The starting design is a helical minibinder of 92 residues that lays its third helix along the target, with its first helix touching down alongside. The target is the probable chemoreceptor glutamine deamidase CheD from a Thermoprotei archaeon.

Target sequence: MKQYLKLRRLTNSVEINEVRRGSVVVGIGGYAIDKSPTKIATWALGSCVAIIFYDPYTSTGTLAHSLLPRPLRGVDLPTKYVSTAIPYLLRKFKALGIPPRRLQSALIGGANILQLDNGPNIGRSNVDKARLLLKKLSIPIVAIDVGGTSGRNVVLDLSTGTVYVWYTRSTFTAFSHRFKR

Starting design: MKKFFKSLIETLSKLLKELDELEKRTKDPKKAKKAIKLKRFIAIMIFLIRNANSHGEDILFEAALAVIEKAKQTIAQFEMEEEEEREERRRR

Predicted starting complex, target first:
Amino acid sequence: MKQYLKLRRLTNSVEINEVRRGSVVVGIGGYAIDKSPTKIATWALGSCVAIIFYDPYTSTGTLAHSLLPRPLRGVDLPTKYVSTAIPYLLRKFKALGIPPRRLQSALIGGANILQLDNGPNIGRSNVDKARLLLKKLSIPIVAIDVGGTSGRNVVLDLSTGTVYVWYTRSTFTAFSHRFKR
Amino acid sequence: MKKFFKSLIETLSKLLKELDELEKRTKDPKKAKKAIKLKRFIAIMIFLIRNANSHGEDILFEAALAVIEKAKQTIAQFEMEEEEEREERRRR
């Protein structure tokens, strides 16, 4: 049976707890690559974007937690920046014998959480950079849950090819009210 | 870049309050120590932003974003663990 990448948004706390248990958690600028039946997770995506690649033939996938669209100075971690993360991850898949043409992608996050006065929308910039590069590389984006003002939690379940997304509980909503109060 | 610093300080200050609340309500000493450590990092970040000159503003901006994201991730993890603990108690 061929598994394709798909997205489910969750709101039920029992299901959320079941989905998050046993996940390998990646932090800011980090990533993991693994095979079924691993679950890879990242928490509290604000303006950051999670970049997911999935090979439905081997059930191999990655989740990277990127902070900025491109480096401001040097590159300390390739997956910290969208512009360096995507080519870096593709090289990792090639080393595993997985050609880029087999990959499906998903983009999660990129919210306007910080709401910088007259400043850049970092979330939109991260998403725009990712879309541009993936289009140039002919890698389909088959699941998208981006933008808005809500933070996101993400679990990639490699056993089913499912990307689970649910909103963070309260912290980011409180920040969005600063200019109204 | 100085106009963005006000918004960063406001965000960092709110995260301090949230971490303080988590520190006070948790019964796990490891979580309390992690909250205290993050509060110290945030306080240092606020001090550096308030005292920033025109040089190094890009470095401070990137560092502040990373601290904000780390604090949010830590808060989210603690809150999900609290919900899981409540769920486990209901099953007993």

On the first helix, binder Phe4 and Thr11 rest against the target loop that runs from Ile113 to Pro120. On the third, binder Phe61 and Leu65 meet target Ile122, binder Glu69 lies against target Ile28 and Cys48, and binder Gln73, Gln77 and Met80 gather around target Trp43. Farther along, binder Glu84 forms salt bridges with target Arg20 and Arg21.

Every structure and outcome here is computed, with the effect of each swap inferred from a model of the complex rather than measured. Each candidate carries one swap in the binder and is compared with the working design, meaning the best one so far.

For the Glu69→Arg candidate, predicted affinity declines sharply. The glutamate sits on the third helix against target Ile28 and Cys48, and with arginine there the model finds no dependable placement for the binder. We have no new contacts to inspect, but a longer side chain of opposite charge may be a poor match for this site.

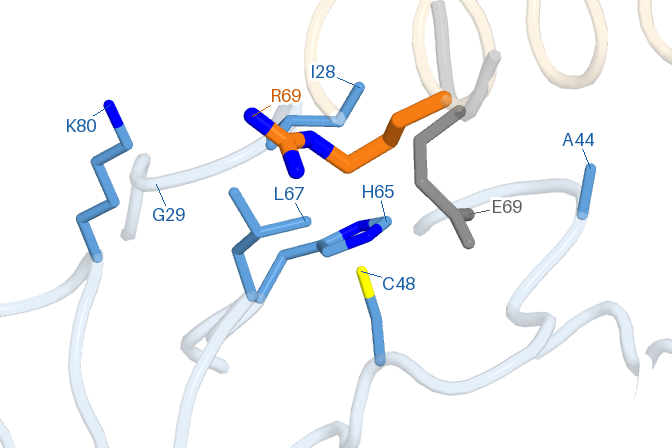
Close-up of Glu69→Arg laid onto the earlier pose, with the old side chain in gray, the new one in orange and target residues, including Ile28, Cys48 and His65, in blue. Each close-up shows one of several predicted models, with close polar atoms joined by dashes; a bond that most other predictions lack is treated as absent in the text.

When Glu83→Arg is applied, binding is expected to weaken. Near the end of the third helix, the glutamate rests on target Ser13, whereas the arginine brings its positive charge close to target Arg169. Repulsion is the likely cost, and a new hydrogen bond from binder Glu87 to target Asn17 apparently does not repay it.

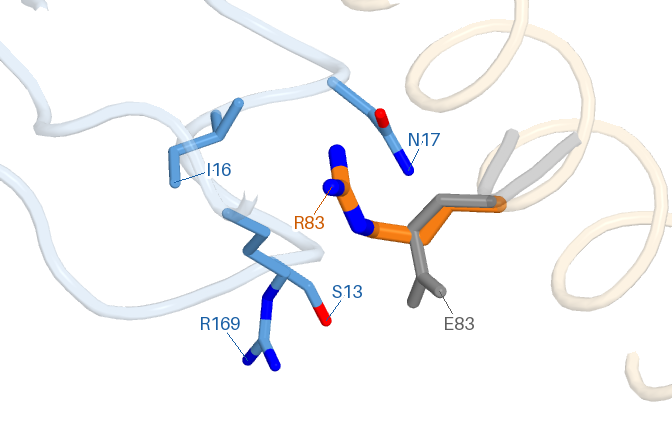
Close-up of Glu83→Arg with target Ser13, Asn17 and Arg169.

The Glu69→Tyr candidate probably binds worse, according to the model. The glutamate's packing on target Ile28 and Cys48 again gives way to an uncertain pose. Tyrosine is neutral, so an added positive charge cannot be the whole problem at this position. Its bulk, or simply the loss of the carboxylate, could be responsible.

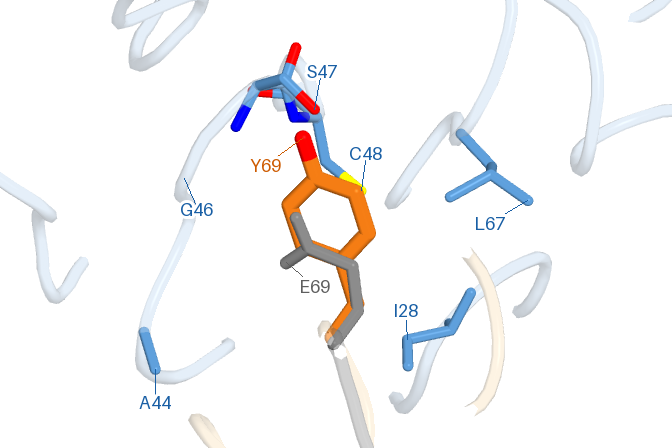
Close-up of Glu69→Tyr laid onto the earlier pose, with target Ile28, Gly46, Ser47 and Cys48.

With Lys72→Pro, computed affinity falls steeply. The lysine packs against target Ile113 from within the third helix, and the proline version has no reliable pose. Proline lacks the amide hydrogen that a helix needs for its backbone hydrogen bonds, so this result may say more about distorting the main binding helix than about the lysine itself.

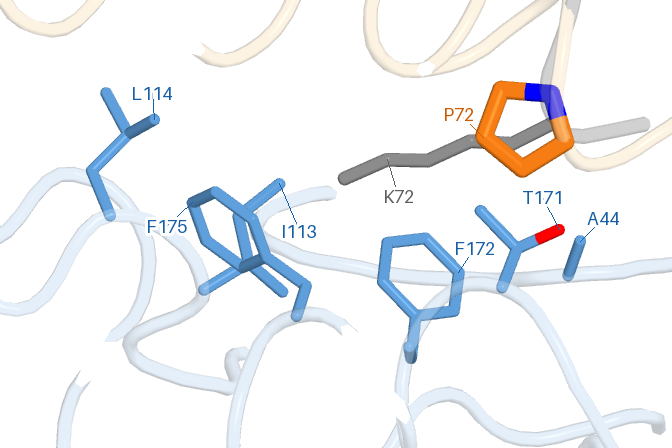
Close-up of Lys72→Pro with target Ala44, Ile113 and Leu114.

Applying Met80→Ala should greatly weaken the predicted interaction. The methionine lies against target Arg20, Trp43 and Trp166, where a long, flexible, nonpolar side chain can mold itself to flat rings. With alanine, the model cannot settle on a binding arrangement, plausibly because a lone methyl group leaves that surface uncovered.

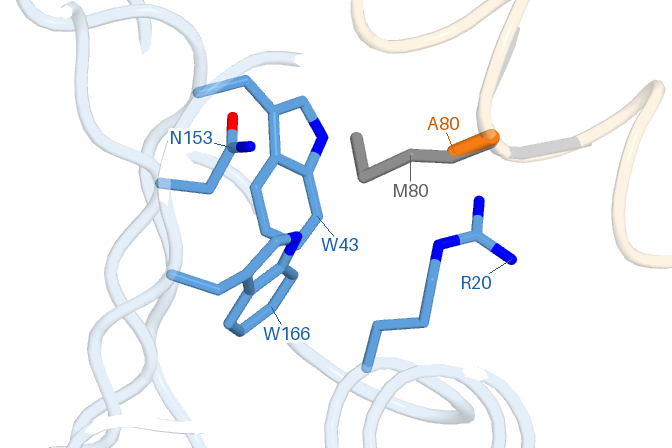
Close-up of Met80→Ala laid onto the earlier pose, with target Arg20, Trp43 and Trp166.

The Ile75→Val candidate is predicted to bind about equally. Although this position is on the third helix, neither side chain keeps a steady contact with the target, so trimming one carbon has little to disturb. Binder Thr11 picks up target Phe172 without any clear benefit, and the starting sequence remains the working design.

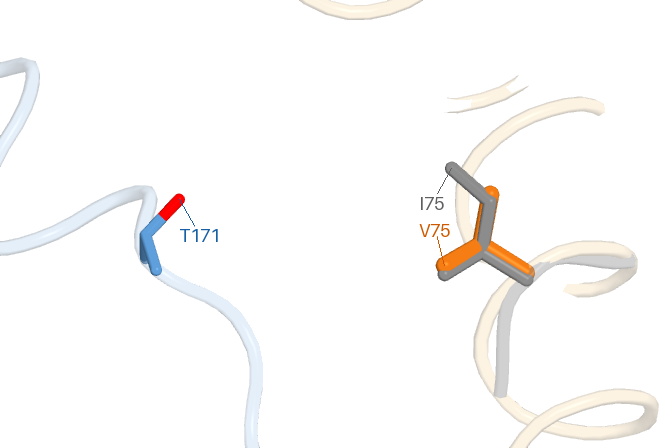
Close-up of Ile75→Val with target Thr171.

For Met80→Val, modelled affinity drops a long way, and once more no trustworthy pose emerges. Valine is hydrophobic, but it is short and branches next to the backbone, which also suits a helix less well. Being nonpolar is evidently not enough, and reaching target Trp43 and Trp166 seems to take methionine's length.

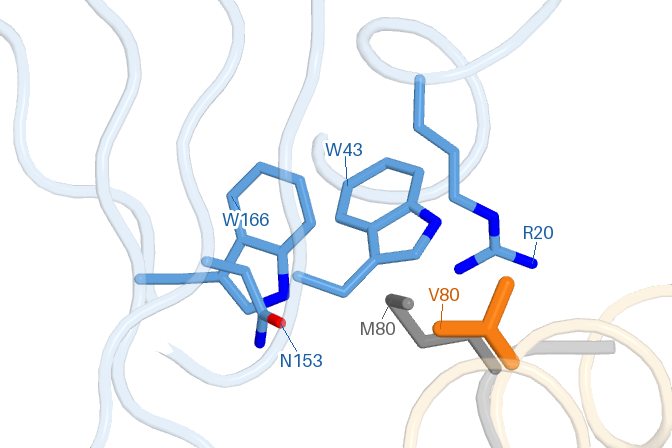
Close-up of Met80→Val with target Arg20, Trp43 and Trp166.

When Phe4→Lys is applied, the model expects a weaker hold. At the start of the first helix, the phenyl ring packs on target Leu116, Gly119 and Pro120. The lysine makes no lasting contact, and the binder adopts a different pose. This suggests that the ring helps to fix the binder against a stretch of loop with little to offer a charged chain.

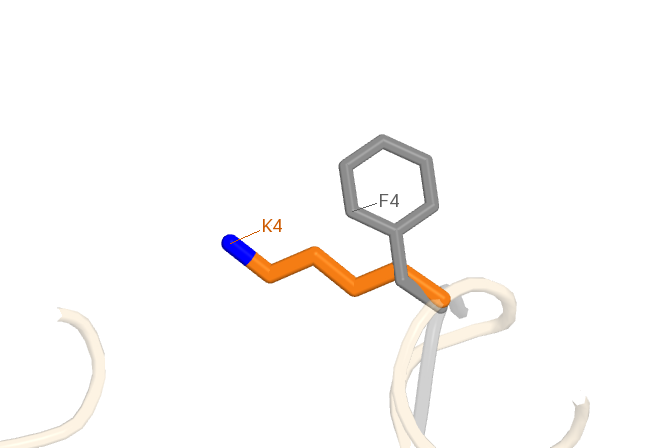
Close-up of Phe4→Lys, with the old binder laid onto the new pose and no target residue near enough to be drawn.

The Glu81→Leu candidate binds far worse in the prediction. This third-helix glutamate only grazes target Arg20, yet with leucine the model loses confidence in the whole pose. Attraction to the nearby arginine might contribute, but so faint a contact does not explain so large an effect.

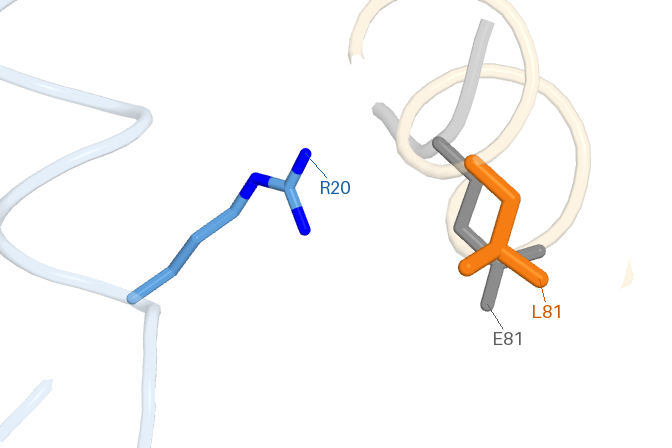
Close-up of Glu81→Leu with target Arg20.

For the Met80→Glu candidate, computed affinity declines. The glutamate forms a salt bridge with target Arg20 but gives up the packing on target Trp43 and Trp166, and binder Glu84 loses its bridge to target Arg21. The penalty is milder than with alanine or valine, perhaps because glutamate finds a partner. Even so, an ion pair appears to be a poor trade for covering the tryptophans.

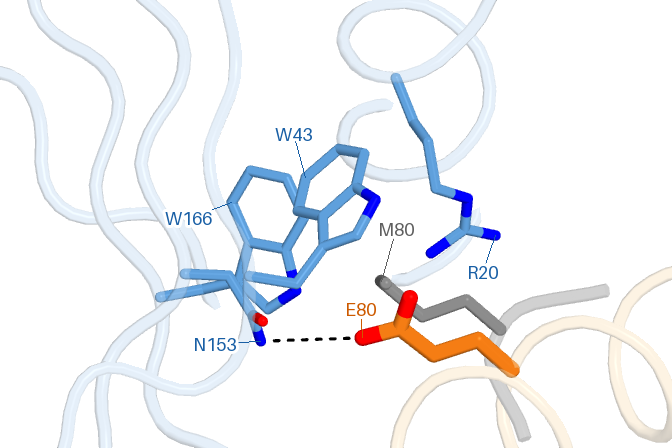
Close-up of Met80→Glu with target Arg20, Trp43 and Trp166.

With Ser7→Gln in place, predicted binding strengthens greatly. The serine, about one turn along the first helix from Phe4, scarcely reaches target Leu116. Glutamine packs on target Leu116 and Asp117 and hydrogen bonds to the backbone of target Gln115 and Asp117. Loops often leave backbone groups unpaired, and a longer side chain ending in an amide seems well suited to collecting them. Elsewhere, binder Leu65 gains target Leu67, and binder Glu87 gains target Val14 and Asn17. This candidate becomes the working design.

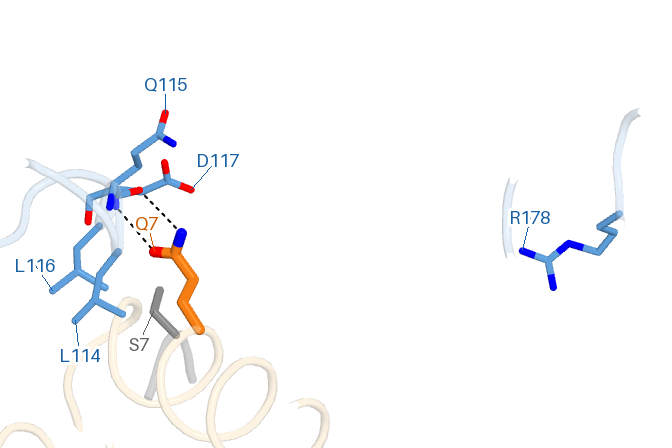
Close-up of Ser7→Gln with target Gln115, Leu116 and Asp117.

The Lys70→Tyr candidate, built on the Gln7 design, is expected to bind about as well. Lysine and tyrosine alike only brush target Ile28 from the third helix, so the ring finds no real surface to cover. Some packing slips elsewhere, including that of binder Met80 on target Trp166, with no clear net effect. The swap is not kept.

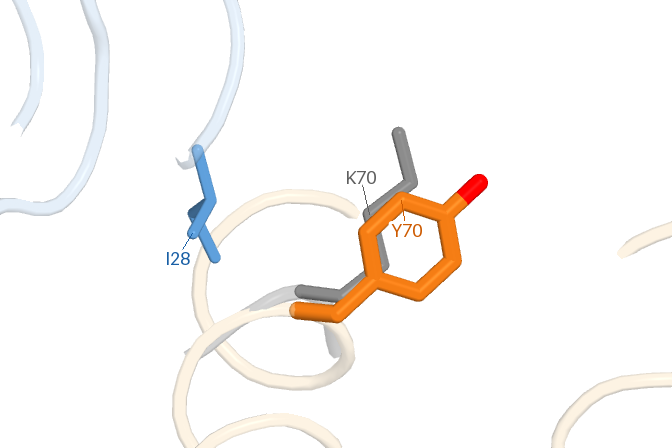
Close-up of Lys70→Tyr with target Ile28.

For Glu69→Lys, predicted affinity plunges. In the current working design, the glutamate packs on target Ile28, Gly46, Cys48 and Leu67, and it hydrogen bonds to the backbone of target Gly46 and Ser47 and to the Ser47 side chain. The lysine version cannot be placed with confidence. The site appears to favor a carboxylate that accepts hydrogen bonds, a role that lysine, arginine and tyrosine would all fill poorly.

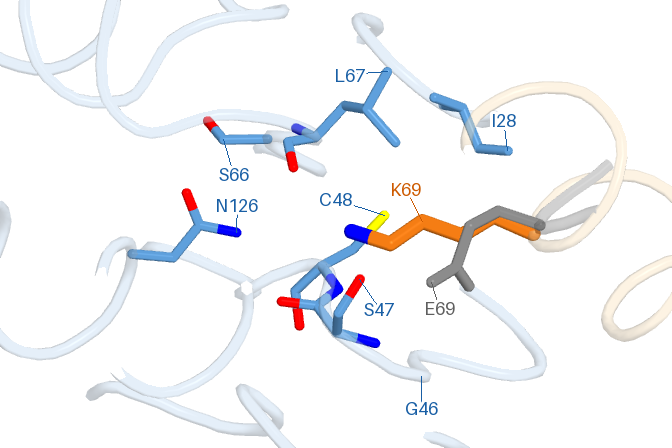
Close-up of Glu69→Lys laid onto the earlier pose, with target Gly46, Ser47, Cys48 and Leu67.

When Arg86→Leu is applied, modelled binding stays essentially unchanged. The arginine, late in the third helix, sits near the like charge of target Arg169, while leucine has no steady contact. Other contacts reshuffle: binder Glu18 gains a hydrogen bond to target Thr171, and binder Glu62 trades its polar links to target Lys80 and Tyr81 for packing on target Leu72. Either the repulsion is minor or these changes offset its removal, and Arg86 stays.

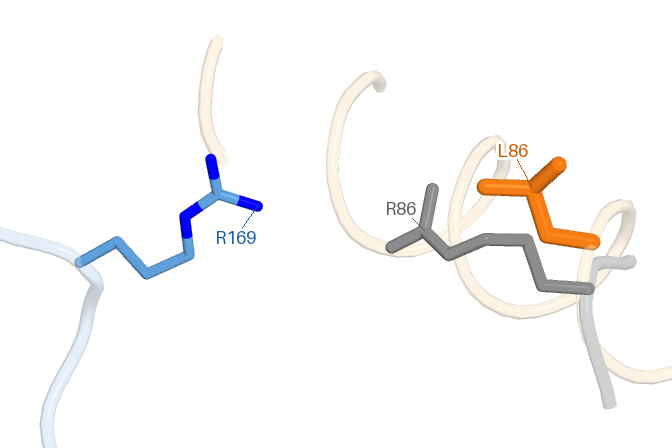
Close-up of Arg86→Leu with target Arg169.

The Phe4→Leu candidate probably binds much worse, the model indicates. Leucine still touches target Leu116 but no longer covers target Gly119 and Pro120. Binder Gln7 also loses its hydrogen bond to the backbone of target Gln115, and binder Phe61 comes off target Pro120. A broad ring at position 4 may therefore steady the loop for neighboring binder residues as well as making its own contacts.

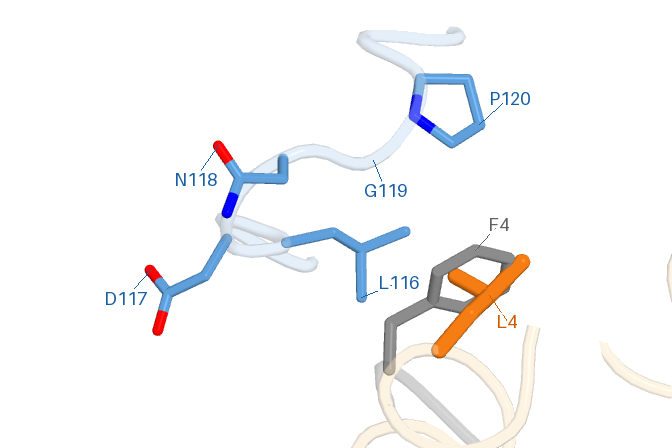
Close-up of Phe4→Leu with target Leu116, Gly119 and Pro120.

For the Phe4→Tyr candidate, predicted affinity improves. Tyrosine keeps the packing on target Leu116, Gly119 and Pro120, which fits the idea that this loop favors a flat aromatic face. The hydroxyl shows no new hydrogen bond, and binder Glu87 even lets go of target Val14 and Asn17, so the contacts leave the gain unexplained. The working design now carries both Tyr4 and Gln7.

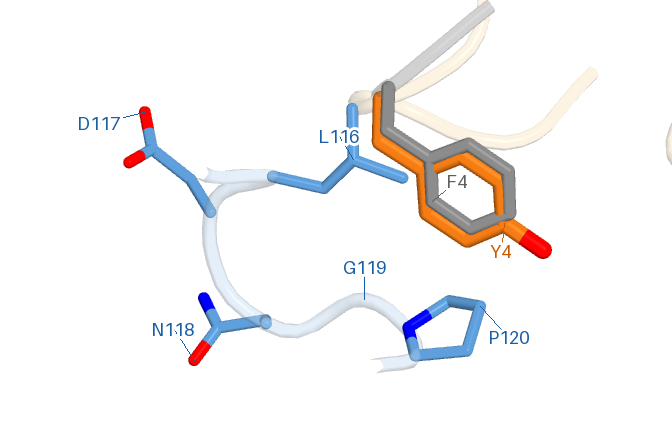
Close-up of Phe4→Tyr with target Leu116, Gly119 and Pro120.

Applying Glu83→Asp should leave predicted binding about where it is. In the working design, Glu83 now forms a salt bridge with target Arg169, and the shorter aspartate preserves it. Binder Glu79 also pairs with that arginine in this candidate, to no clear advantage. Taken with the earlier arginine swap, this suggests that charge matters more than length at position 83. The glutamate is retained.

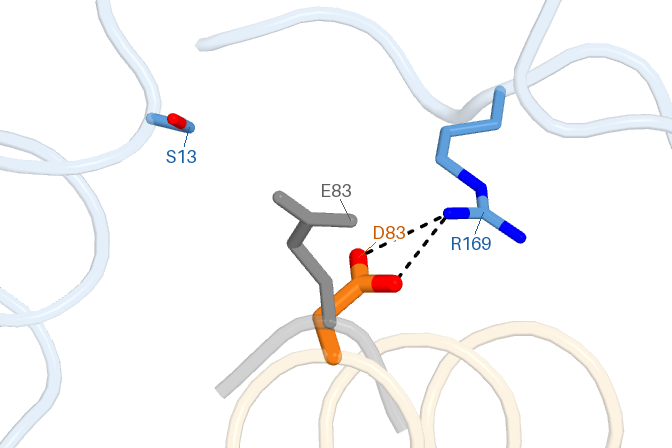
Close-up of Glu83→Asp with target Ser13 and Arg169.

The Arg86→Lys candidate binds about equally, as far as the model can tell. In this background, neither arginine nor lysine holds a steady contact with the target. Like the leucine result, this points to a tolerant position at the edge of the interface, and the working design is unchanged.

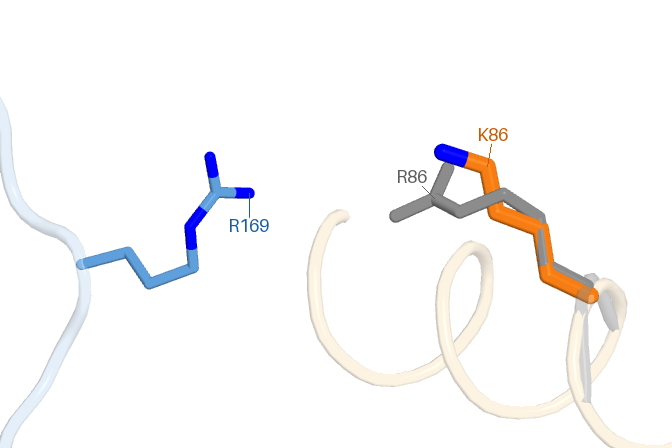
Close-up of Arg86→Lys with target Arg169.

The best design overall is the starting sequence with Ser7→Gln and Phe4→Tyr. It has a confidently modelled interface and is predicted to bind far better than the start.

Final design: MKKYFKQLIETLSKLLKELDELEKRTKDPKKAKKAIKLKRFIAIMIFLIRNANSHGEDILFEAALAVIEKAKQTIAQFEMEEEEEREERRRR

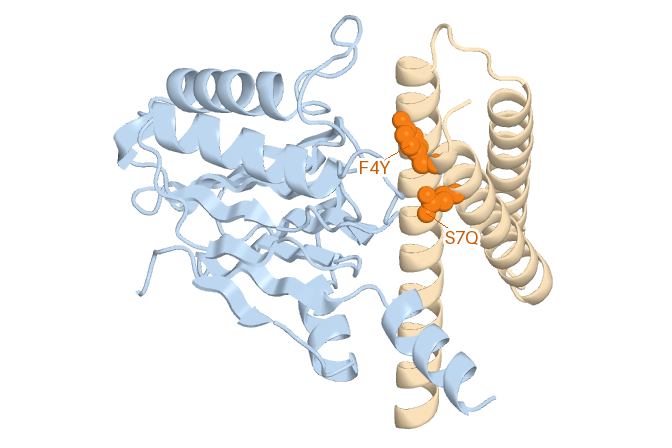
The whole final complex, with the target in pale blue, the binder in pale orange and the changed side chains, Tyr4 and Gln7, as orange spheres.

On the first helix, the predictions favor a close fit to the target loop from Gln115 to Pro120. Binder position 4 needs an aromatic ring over target Leu116, Gly119 and Pro120, with tyrosine preferred to phenylalanine, and leucine and lysine both falling short. Binder position 7 does best with glutamine, which is long enough to hydrogen bond to the loop's backbone. Binder Phe61 and Leu65 add hydrophobic packing nearby, although neither was varied.

On the third helix, the predictions favor glutamate at position 69, facing target Gly46 and Ser47, and methionine at position 80, against target Arg20, Trp43 and Trp166. They also favor keeping acidic residues near the target's arginines: either glutamate or aspartate at 83 for target Arg169, and glutamate at 81, though the reason there is unclear. Binder positions 70, 75 and 86 tolerate the swaps tried but gain nothing from them. The choices to avoid are a basic or bulky residue at 69, a short or charged one at 80, a positive charge at 83, and proline within the main binding helix.